# Redesigning a nanobody against a bacterial UPF0175 family protein

The target is a bacterial UPF0175 family protein, or possibly one domain of it: MNIDIQLQLPESIFSTLHKGKDEIATLLKLCTAVKLYELQQLSQERAAELADMTRTEFLLALRDFKISPYQYSFDDAKQEVKAIIGR

The starting nanobody is: QVQLQESGGGSVQAGGSLKLSCAASGRSISGYRIGWFRQAPGQDREFVATIHPLGVALYADSVKGRFTISRDNAKNTGYLQMNSLKPEDTAVYYCAAVPIEKEPRRENYAYWGQGTQVTVSS

Backbone model:
């Protein structure tokens, strides 16, 4: 289920980037998803959902931003497993 | 409603190249993934490639490194550059479109072109 929001953007951004409304909206969602993922505020799955991408598409997009898909370290993964198992 | 029309098919020798186009009309493709599928005689239609409006592309393993999908949203057109063609690539090629908010599975592609024949001889 999606919630609509309304944004107003300066006309100059569209002309500078040579993009229409749909393209700018999609780009905004991708850039927001990538940054929130980098800041560890969204999982890969939730960031991909925000970007309207599959997980695979999102991981490929991260390479364009030079962001590692393994931002969770082995230690983070071990802590998640211990939390599930070590009740 | 999105109407799709493929072009650029034809016959080439093995090792050759072709570039297919998928011209869209009715609506902008900027909200749609564009996909390419192919169907050889007696076989099911198989996935070839898909491209997100922001340019992220996925390929079937059988065509990786040889085919390049692209799009030009301003021209409302998708493309499939096919290099190093093999006889196994012989098929009718279809372009298709799916809204980006849907999963890009074959059954979710709502709009299809009529197909263009690609024939690769040995």
């Amino acid at each position: 289920m999606n919630i609509d929001i309304q944004l107003q953007l300066p006309e100059s951004i569209f002309s500078t980037l040579h993009k229409g409304k749909d393209e700018i909206a999609t780009l905004l969602k991708l850039c927001t998803a990538v940054k929130l993922y980098e800041l560890q505020q969204l999982s890969q799955e939730r960031a991909a959902e925000l970007a309207d991408m599959t997980r695979t598409e999102f991981l490929l997009a991260l390479r364009d931003f030079k962001i590692s898909p393994y931002q969770y370290s082995f230690d983070d993964a071990k802590q998640e497993v211990k939390a599930i198992i070590g009740r | 409603q999105v109407q799709l029309q493929e072009s650029g098919g034809g016959s080439v020798q093995a090792g050759g190249s072709l570039k297919l186009s998928c011209a869209a009309s009715g609506r902008s493709i900027s909200g749609y993934r564009i996909g390419w599928f192919r169907q050889a005689p007696g076989q099911d239609r198989e996935f070839v490639a898909t491209i997100h409006p922001l340019g992220v592309a996925l390929y079937a393993d059988s065509v990786k490194g040889r085919f390049t999908i692209s799009r030009d949203n301003a021209k409302n057109t998708g493309y499939l550059q096919m290099n190093s063609l093999k006889p196994e690539d012989t098929a009718v090629y279809y372009c298709a479109a799916v809204p980006i908010e849907k999963e890009p599975r074959r059954e979710n592609y709502a709009y299809w072109g009529q197909g263009t024949q690609v024939t690769v001889s040995s």

Residues are numbered sequentially along each chain, not by an antibody scheme. Every structure here is a prediction, and effects on binding are computed from the modelled interfaces rather than measured.

The site is mostly helical and mixes acidic with nonpolar side chains. Target Asp22, Glu23, Thr26, Leu27 and Leu30 form one part, met by binder Ser30 in CDR1, Leu54 in CDR2 and Asn73 in the framework. The other part comprises the target loop from Asp52 to Thr54 and the helix that follows. It is met by binder Arg33 in CDR1, His52, Val56 and Leu58 in CDR2, and Ile100 and Pro104 in CDR3. Each round changes the reference, meaning the best design so far, and is compared with it.

Round 1. Changing serine 30 to tryptophan, arginine 33 to phenylalanine and leucine 58 to tryptophan is predicted to be strongly deleterious. The variant cannot be placed reliably on the target. In the reference, Ser30 hydrogen-bonds to target Asp22, Arg33 forms a salt bridge with target Glu57, and Leu58 rests against target Thr56 and Glu57. Either lost polar bonds or added bulk could be responsible.

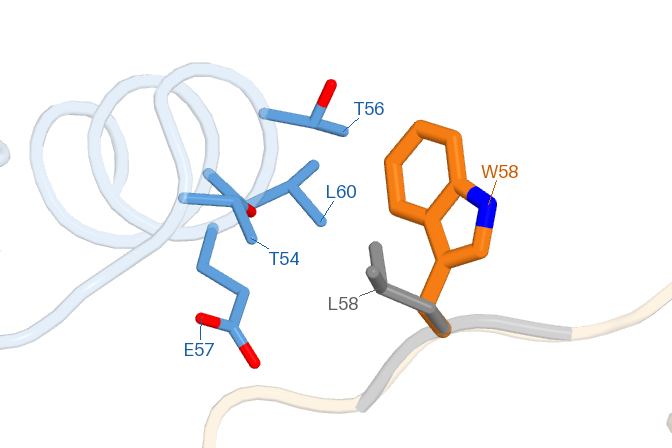
Leucine 58 to tryptophan, overlaid on the reference near target Thr56 and Glu57, with the old side chain gray, the new one orange and target residues blue. Dashes in these pictures mark polar contacts in a single prediction; the text goes by what most predictions agree on, which may be fewer bonds.

Round 2. Serine 30 to aspartate with arginine 33 to glycine comes out far behind in the prediction. No dependable complex emerges. Glycine cannot supply the arginine's salt bridge or its hydrogen bond to the backbone of target Asp52, and aspartate would bring negative charge toward target Asp22. Both seem poorly suited to an acidic surface.

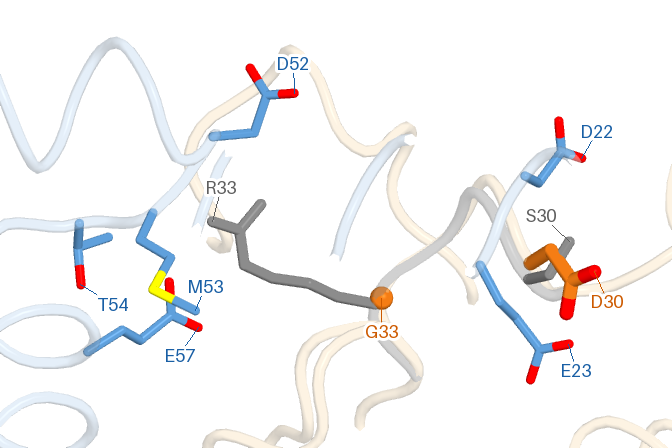
Arginine 33 to glycine and serine 30 to aspartate, overlaid near target Asp22, Asp52 and Glu57.

Round 3. Histidine 52 to methionine and leucine 54 to histidine are together predicted to be highly deleterious. The binding mode becomes uncertain. Binder His52 hydrogen-bonds to the backbone of target Asp52, which methionine is unlikely to reproduce. The new histidine would put a polar ring where leucine meets target Thr26, Leu27 and Leu30.

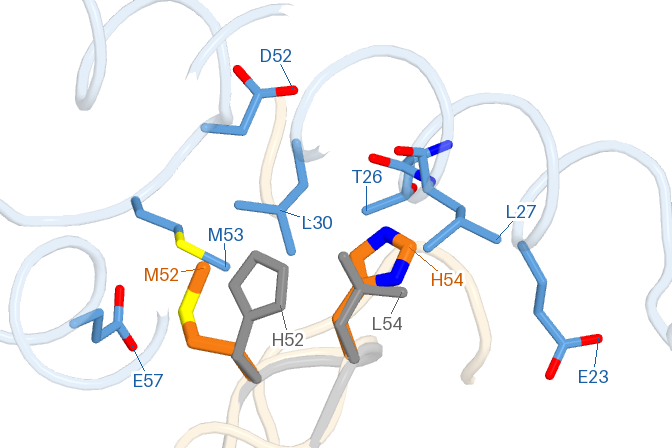
Leucine 54 to histidine and histidine 52 to methionine, overlaid near target Thr26, Leu30 and Asp52.

Round 4. With valine 56 to isoleucine, isoleucine 100 to alanine and arginine 105 to phenylalanine, the design falls far behind in the prediction. In the reference, Val56 lies against target Glu57, Leu60 and Ala61, Ile100 meets target Asp52, and Arg105 has no consistent partner on the target. The variant has no trustworthy placement, and these contacts do not identify the cause.

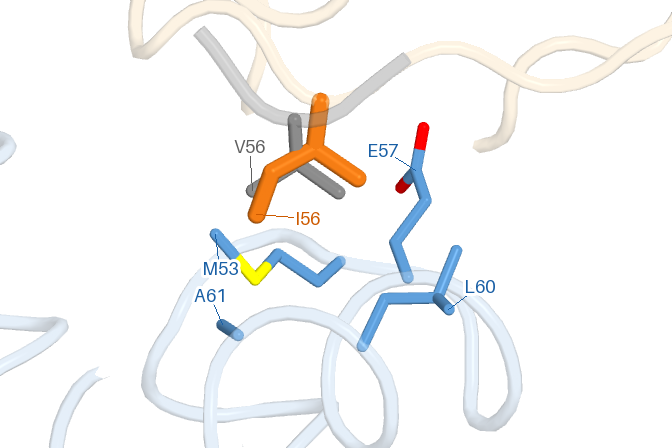
Valine 56 to isoleucine beside target Glu57, Leu60 and Ala61.

Round 5. Changing glycine 31 to alanine, leucine 54 to alanine and valine 56 to tyrosine is predicted to be beneficial, and this variant becomes the reference. Tyr56 lies across target Met53, Leu60, Ala61 and Asp64, and hydrogen-bonds to Asp64. Ala54 only grazes target Thr26, Leu30 and Met53, while Ala31 brushes target Asp22. A ring with a polar tip plausibly suits a nonpolar patch ending in an acid, although the three changes share the credit.

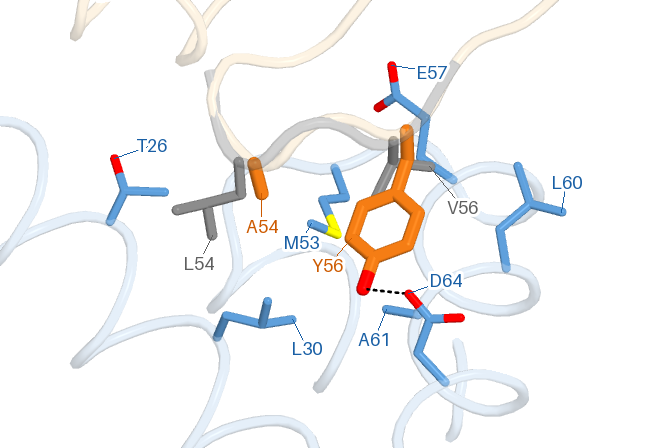
Valine 56 to tyrosine and leucine 54 to alanine among target Leu30, Met53, Leu60 and Asp64.

Round 6. Tyrosine 56 to phenylalanine, leucine 58 to glutamate and glutamate 101 to glutamine come out behind in the prediction. Phe56 keeps the ring's packing but loses the hydrogen bond to target Asp64. Glu58 gains a hydrogen bond to target Thr54, yet sits near the like charge of target Glu57. Gln101 makes only faint contact. The lost bond and the repulsion may both contribute.

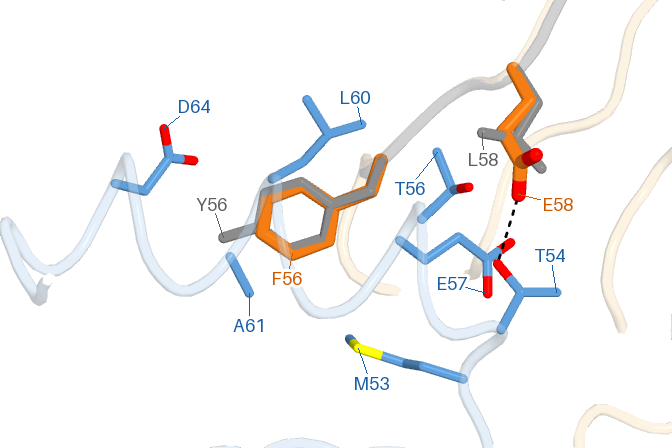
Tyrosine 56 to phenylalanine and leucine 58 to glutamate near target Thr54, Glu57 and Asp64.

Round 7. Isoleucine 100 to lysine is predicted to be deleterious. Like isoleucine, the lysine leans on target Asp52, but it forms no salt bridge, and binder Glu101 now lies near that same acid. A positive charge that finds no pairing may fail to repay the cost of shedding water.

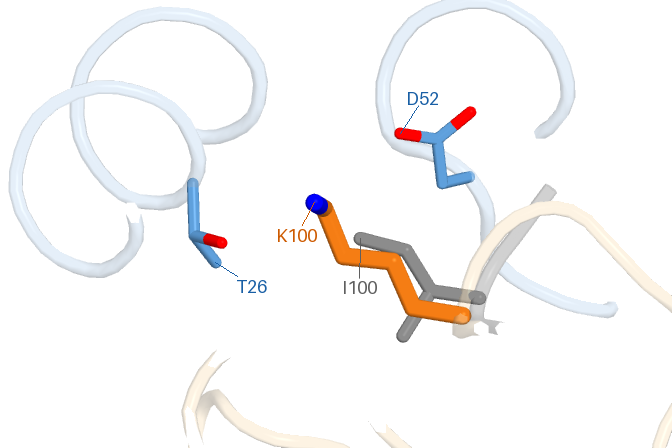
Isoleucine 100 to lysine with target Thr26 and Asp52.

Round 8. Glutamate 101 to arginine is predicted to be neutral, so the reference stands. The glutamate only skims target Asp52, and the arginine ends up near another positive residue, target Lys29. Neither appears to find a useful partner.

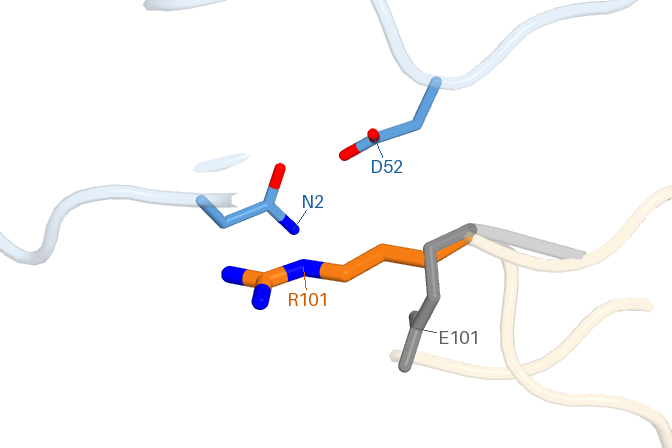
Glutamate 101 to arginine near target Asn2 and Asp52, with the reference overlaid on the variant.

Round 9. The prediction puts serine 30 to aspartate, arginine 33 to proline and proline 104 to isoleucine far behind. The variant has no well-defined position on the target. It gives up Arg33's polar bonds, again brings an acid toward target Asp22, and replaces the proline resting on target Thr54. The new proline might also distort CDR1.

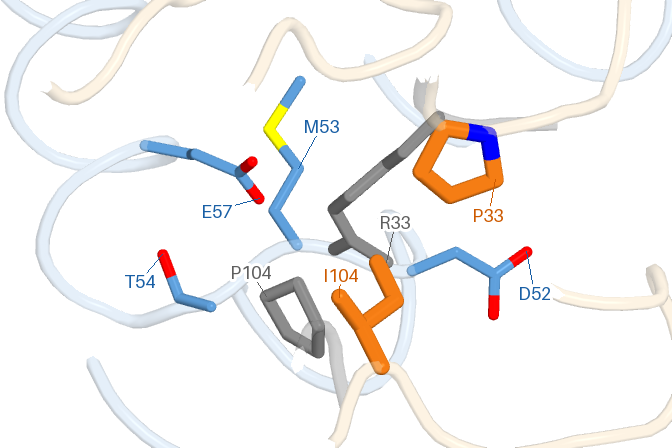
Proline 104 to isoleucine and arginine 33 to proline, overlaid near target Asp52, Thr54 and Glu57.

Round 10. Leucine 58 to asparagine comes out behind in the prediction. Leucine fits against target Thr56 and Glu57, whereas asparagine scarcely reaches Thr56. This isolated change suggests that nonpolar packing matters here: even polar target residues offer carbon surfaces for a hydrophobic side chain to cover.

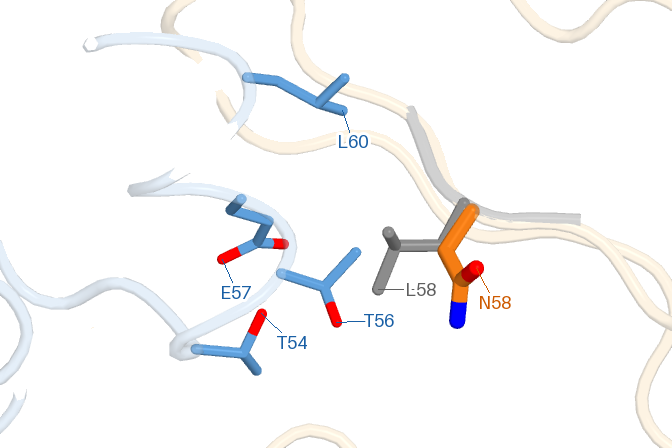
Leucine 58 to asparagine beside target Thr56 and Glu57.

Round 11. Isoleucine 100 to alanine, now on its own, is predicted to be beneficial and is carried forward. Packing against target Asp52 dwindles to a light touch, and the gain comes despite binder Glu101 approaching that acid. A short side chain may leave the aspartate less crowded or better hydrated than isoleucine or lysine does. The same change was part of round 4, on an earlier reference, so a losing combination can contain a useful member.

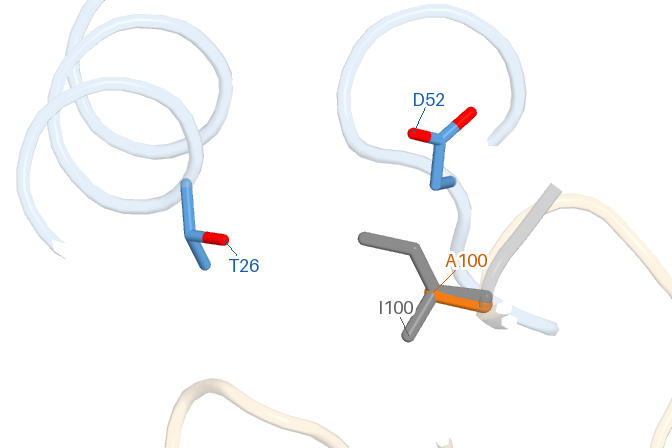
Isoleucine 100 to alanine with target Thr26 and Asp52.

Round 12. Serine 28 to asparagine plus proline 53 to asparagine is predicted to be strongly deleterious. The complex cannot be modelled with confidence. Ser28 only brushes target Asp22, as Pro53 does target Thr26, so contacts do not explain the loss. The proline may help hold CDR2 in shape.

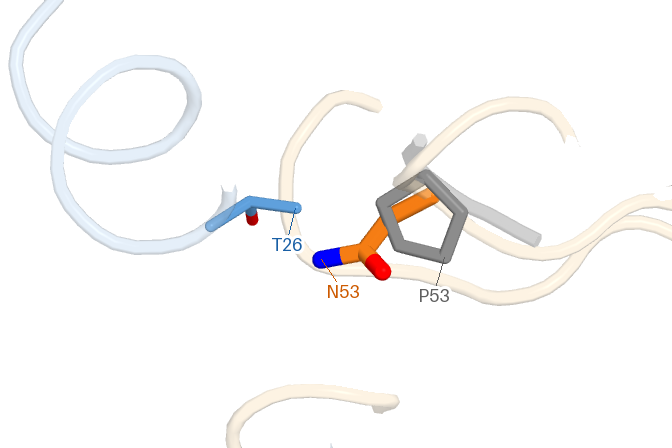
Proline 53 to asparagine, overlaid near target Thr26.

Round 13. Changing alanine 31 to valine, tyrosine 56 to phenylalanine and leucine 58 to phenylalanine leaves the design far behind in the prediction. Its placement is unreliable. Ala31 sits against target Asp22 in the current reference, so valine may crowd it, as might a ring beside target Thr56 and Glu57. Phe56 also lacks the hydroxyl for bonding to target Asp64.

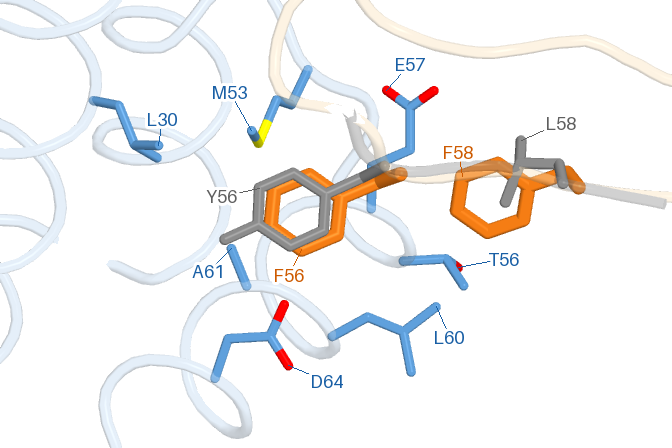
Tyrosine 56 to phenylalanine and leucine 58 to phenylalanine near target Thr56, Glu57 and Asp64.

Round 14. Leucine 58 to isoleucine with valine 98 to isoleucine comes out ahead in the prediction, and both enter the reference. Ile58 still covers target Thr56 and Glu57, Ile98 makes no consistent target contact, and binder Ser30 settles against target Asp22. Different branching at 58 or indirect support of CDR3 from 98 could help, but the contacts cannot separate the two.

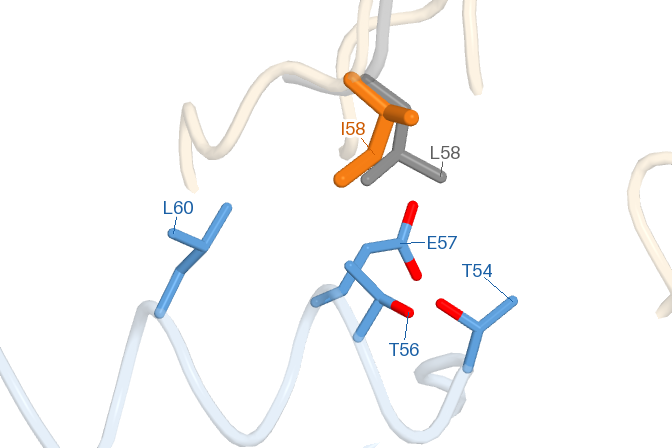
Leucine 58 to isoleucine beside target Thr56 and Glu57.

Round 15. Isoleucine 58 to serine and proline 104 to glutamine are predicted to be highly deleterious. Ser58 trades packing for a hydrogen bond to target Glu57, and Gln104 loses the proline's contact with target Thr54. Binder His52 gains a hydrogen bond to the backbone of target Ala51 but leaves target Glu57, which binder Tyr56 now meets. Binder Asn73 stops packing against target Glu23. The new bonds apparently fail to compensate for the lost packing.

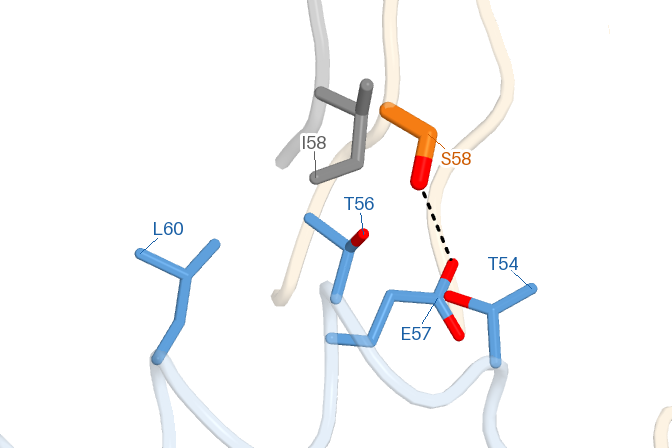
Isoleucine 58 to serine near target Thr54, Thr56 and Glu57.

Round 16. Glutamate 101 to asparagine comes out about level in the prediction and is not kept. It removes a negative charge near target Asp52 and leaves only glancing contacts with target Asn2 and Asp52. Together with round 8, this suggests that charge at binder position 101 matters little.

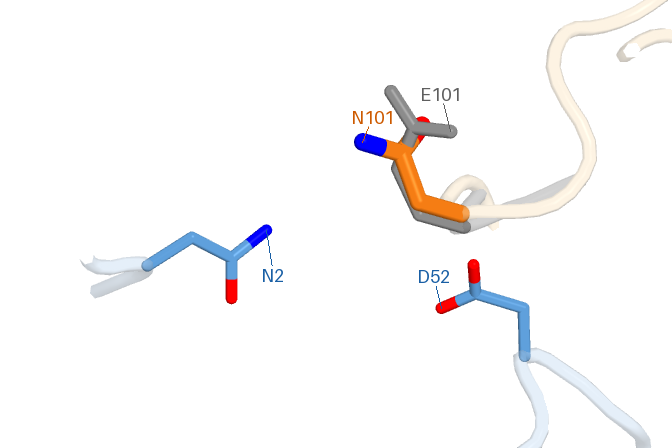
Glutamate 101 to asparagine with target Asn2 and Asp52.

Round 17. Serine 30 to glycine, tyrosine 56 to phenylalanine and proline 104 to glycine finish far behind in the prediction. No convincing arrangement is found. The glycines remove side chains that meet target Asp22 and Thr54 and may loosen their loops, while phenylalanine again cannot hydrogen-bond to target Asp64.

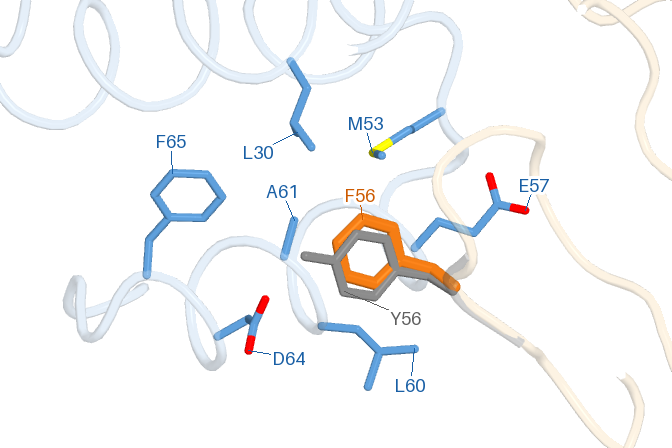
Tyrosine 56 to phenylalanine, overlaid near target Met53, Leu60, Ala61 and Asp64.

Round 18. Combining alanine 54 to valine with alanine 57 to isoleucine is predicted to be strongly deleterious. The variant's orientation is uncertain. Both alanines touch the target lightly, Ala54 at Thr26, Leu30 and Met53, and Ala57 at Leu60. Position 54 originally held the larger leucine, so size alone is a weak explanation. Branching next to the backbone may disturb the loop around binder Tyr56.

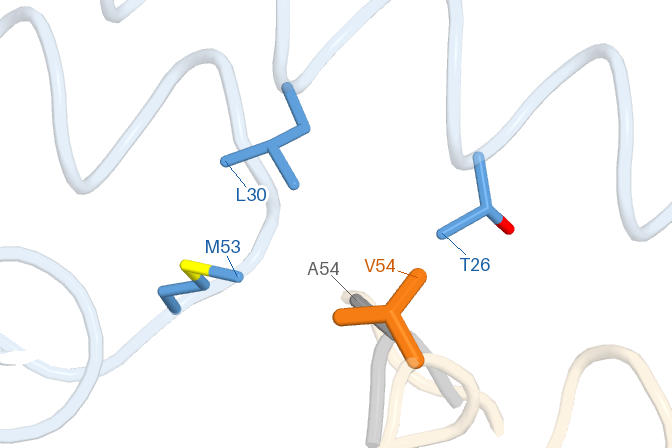
Alanine 54 to valine near target Thr26, Leu30 and Met53.

Round 19. Arginine 33 to leucine, histidine 52 to phenylalanine and alanine 100 to proline come out far behind in the prediction. The model yields no dependable complex. Leucine and phenylalanine cannot make the hydrogen bonds to the backbone of target Asp52 or the salt bridge to target Glu57, a likely cost. Proline may also constrain CDR3.

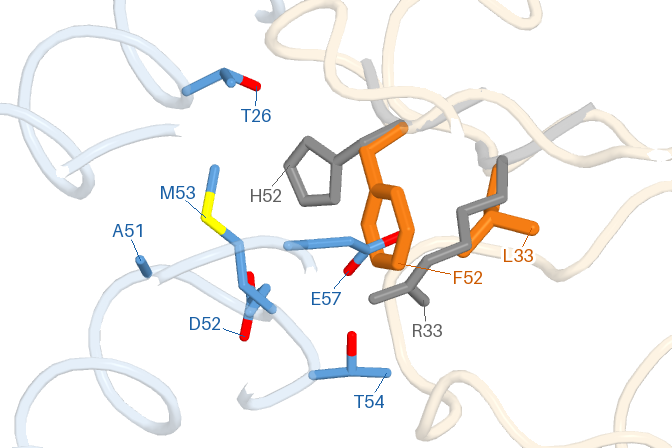
Histidine 52 to phenylalanine and arginine 33 to leucine, overlaid near target Asp52, Met53 and Glu57.

The best design overall is the one from round 14: QVQLQESGGGSVQAGGSLKLSCAASGRSISAYRIGWFRQAPGQDREFVATIHPAGYAIYADSVKGRFTISRDNAKNTGYLQMNSLKPEDTAVYYCAAIPAEKEPRRENYAYWGQGTQVTVSS

It carries glycine 31 to alanine, leucine 54 to alanine, valine 56 to tyrosine, leucine 58 to isoleucine, valine 98 to isoleucine and isoleucine 100 to alanine. It comes out far ahead of the start in the prediction, with moderate confidence in the modelled interface.

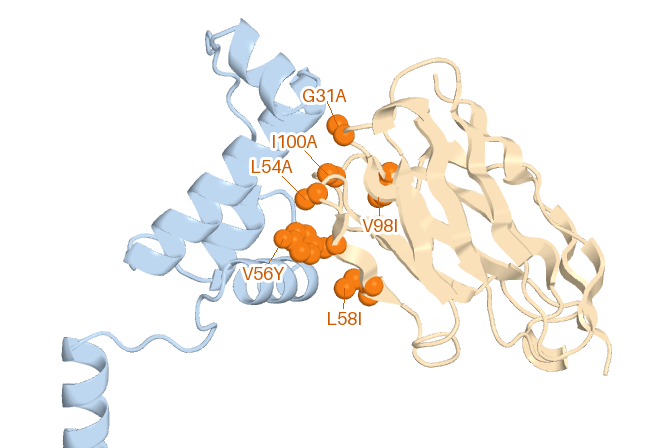
The final complex, with the target pale blue, the binder pale orange and side chains that differ from the start as orange spheres.

Against this target, the predictions favor a few polar bonds surrounded by close packing. Binder Arg33 and His52 hydrogen-bond to the backbone of target Asp52, and Arg33 pairs with target Glu57. Every variant replacing either falls far behind, though always alongside other changes. At binder position 56, the favored designs have tyrosine, covering target Met53, Leu60 and Ala61 and bonding to Asp64. Position 58 does best with a medium-sized aliphatic side chain against target Thr56 and Glu57.

Around these, the predictions favor alanine at binder position 100 and, less certainly, small residues at 30, 31, 54 and 57 and the prolines at 53 and 104. Binder Asn73 retains its bond to target Glu23 but is untested, while position 101 tolerates either charge or none. They argue against polar residues at 58 and lysine at 100. On the weaker evidence of combined changes, they also discourage acids facing target Asp22 or Glu57, aromatic rings at binder position 58, and removing the hydroxyl of Tyr56.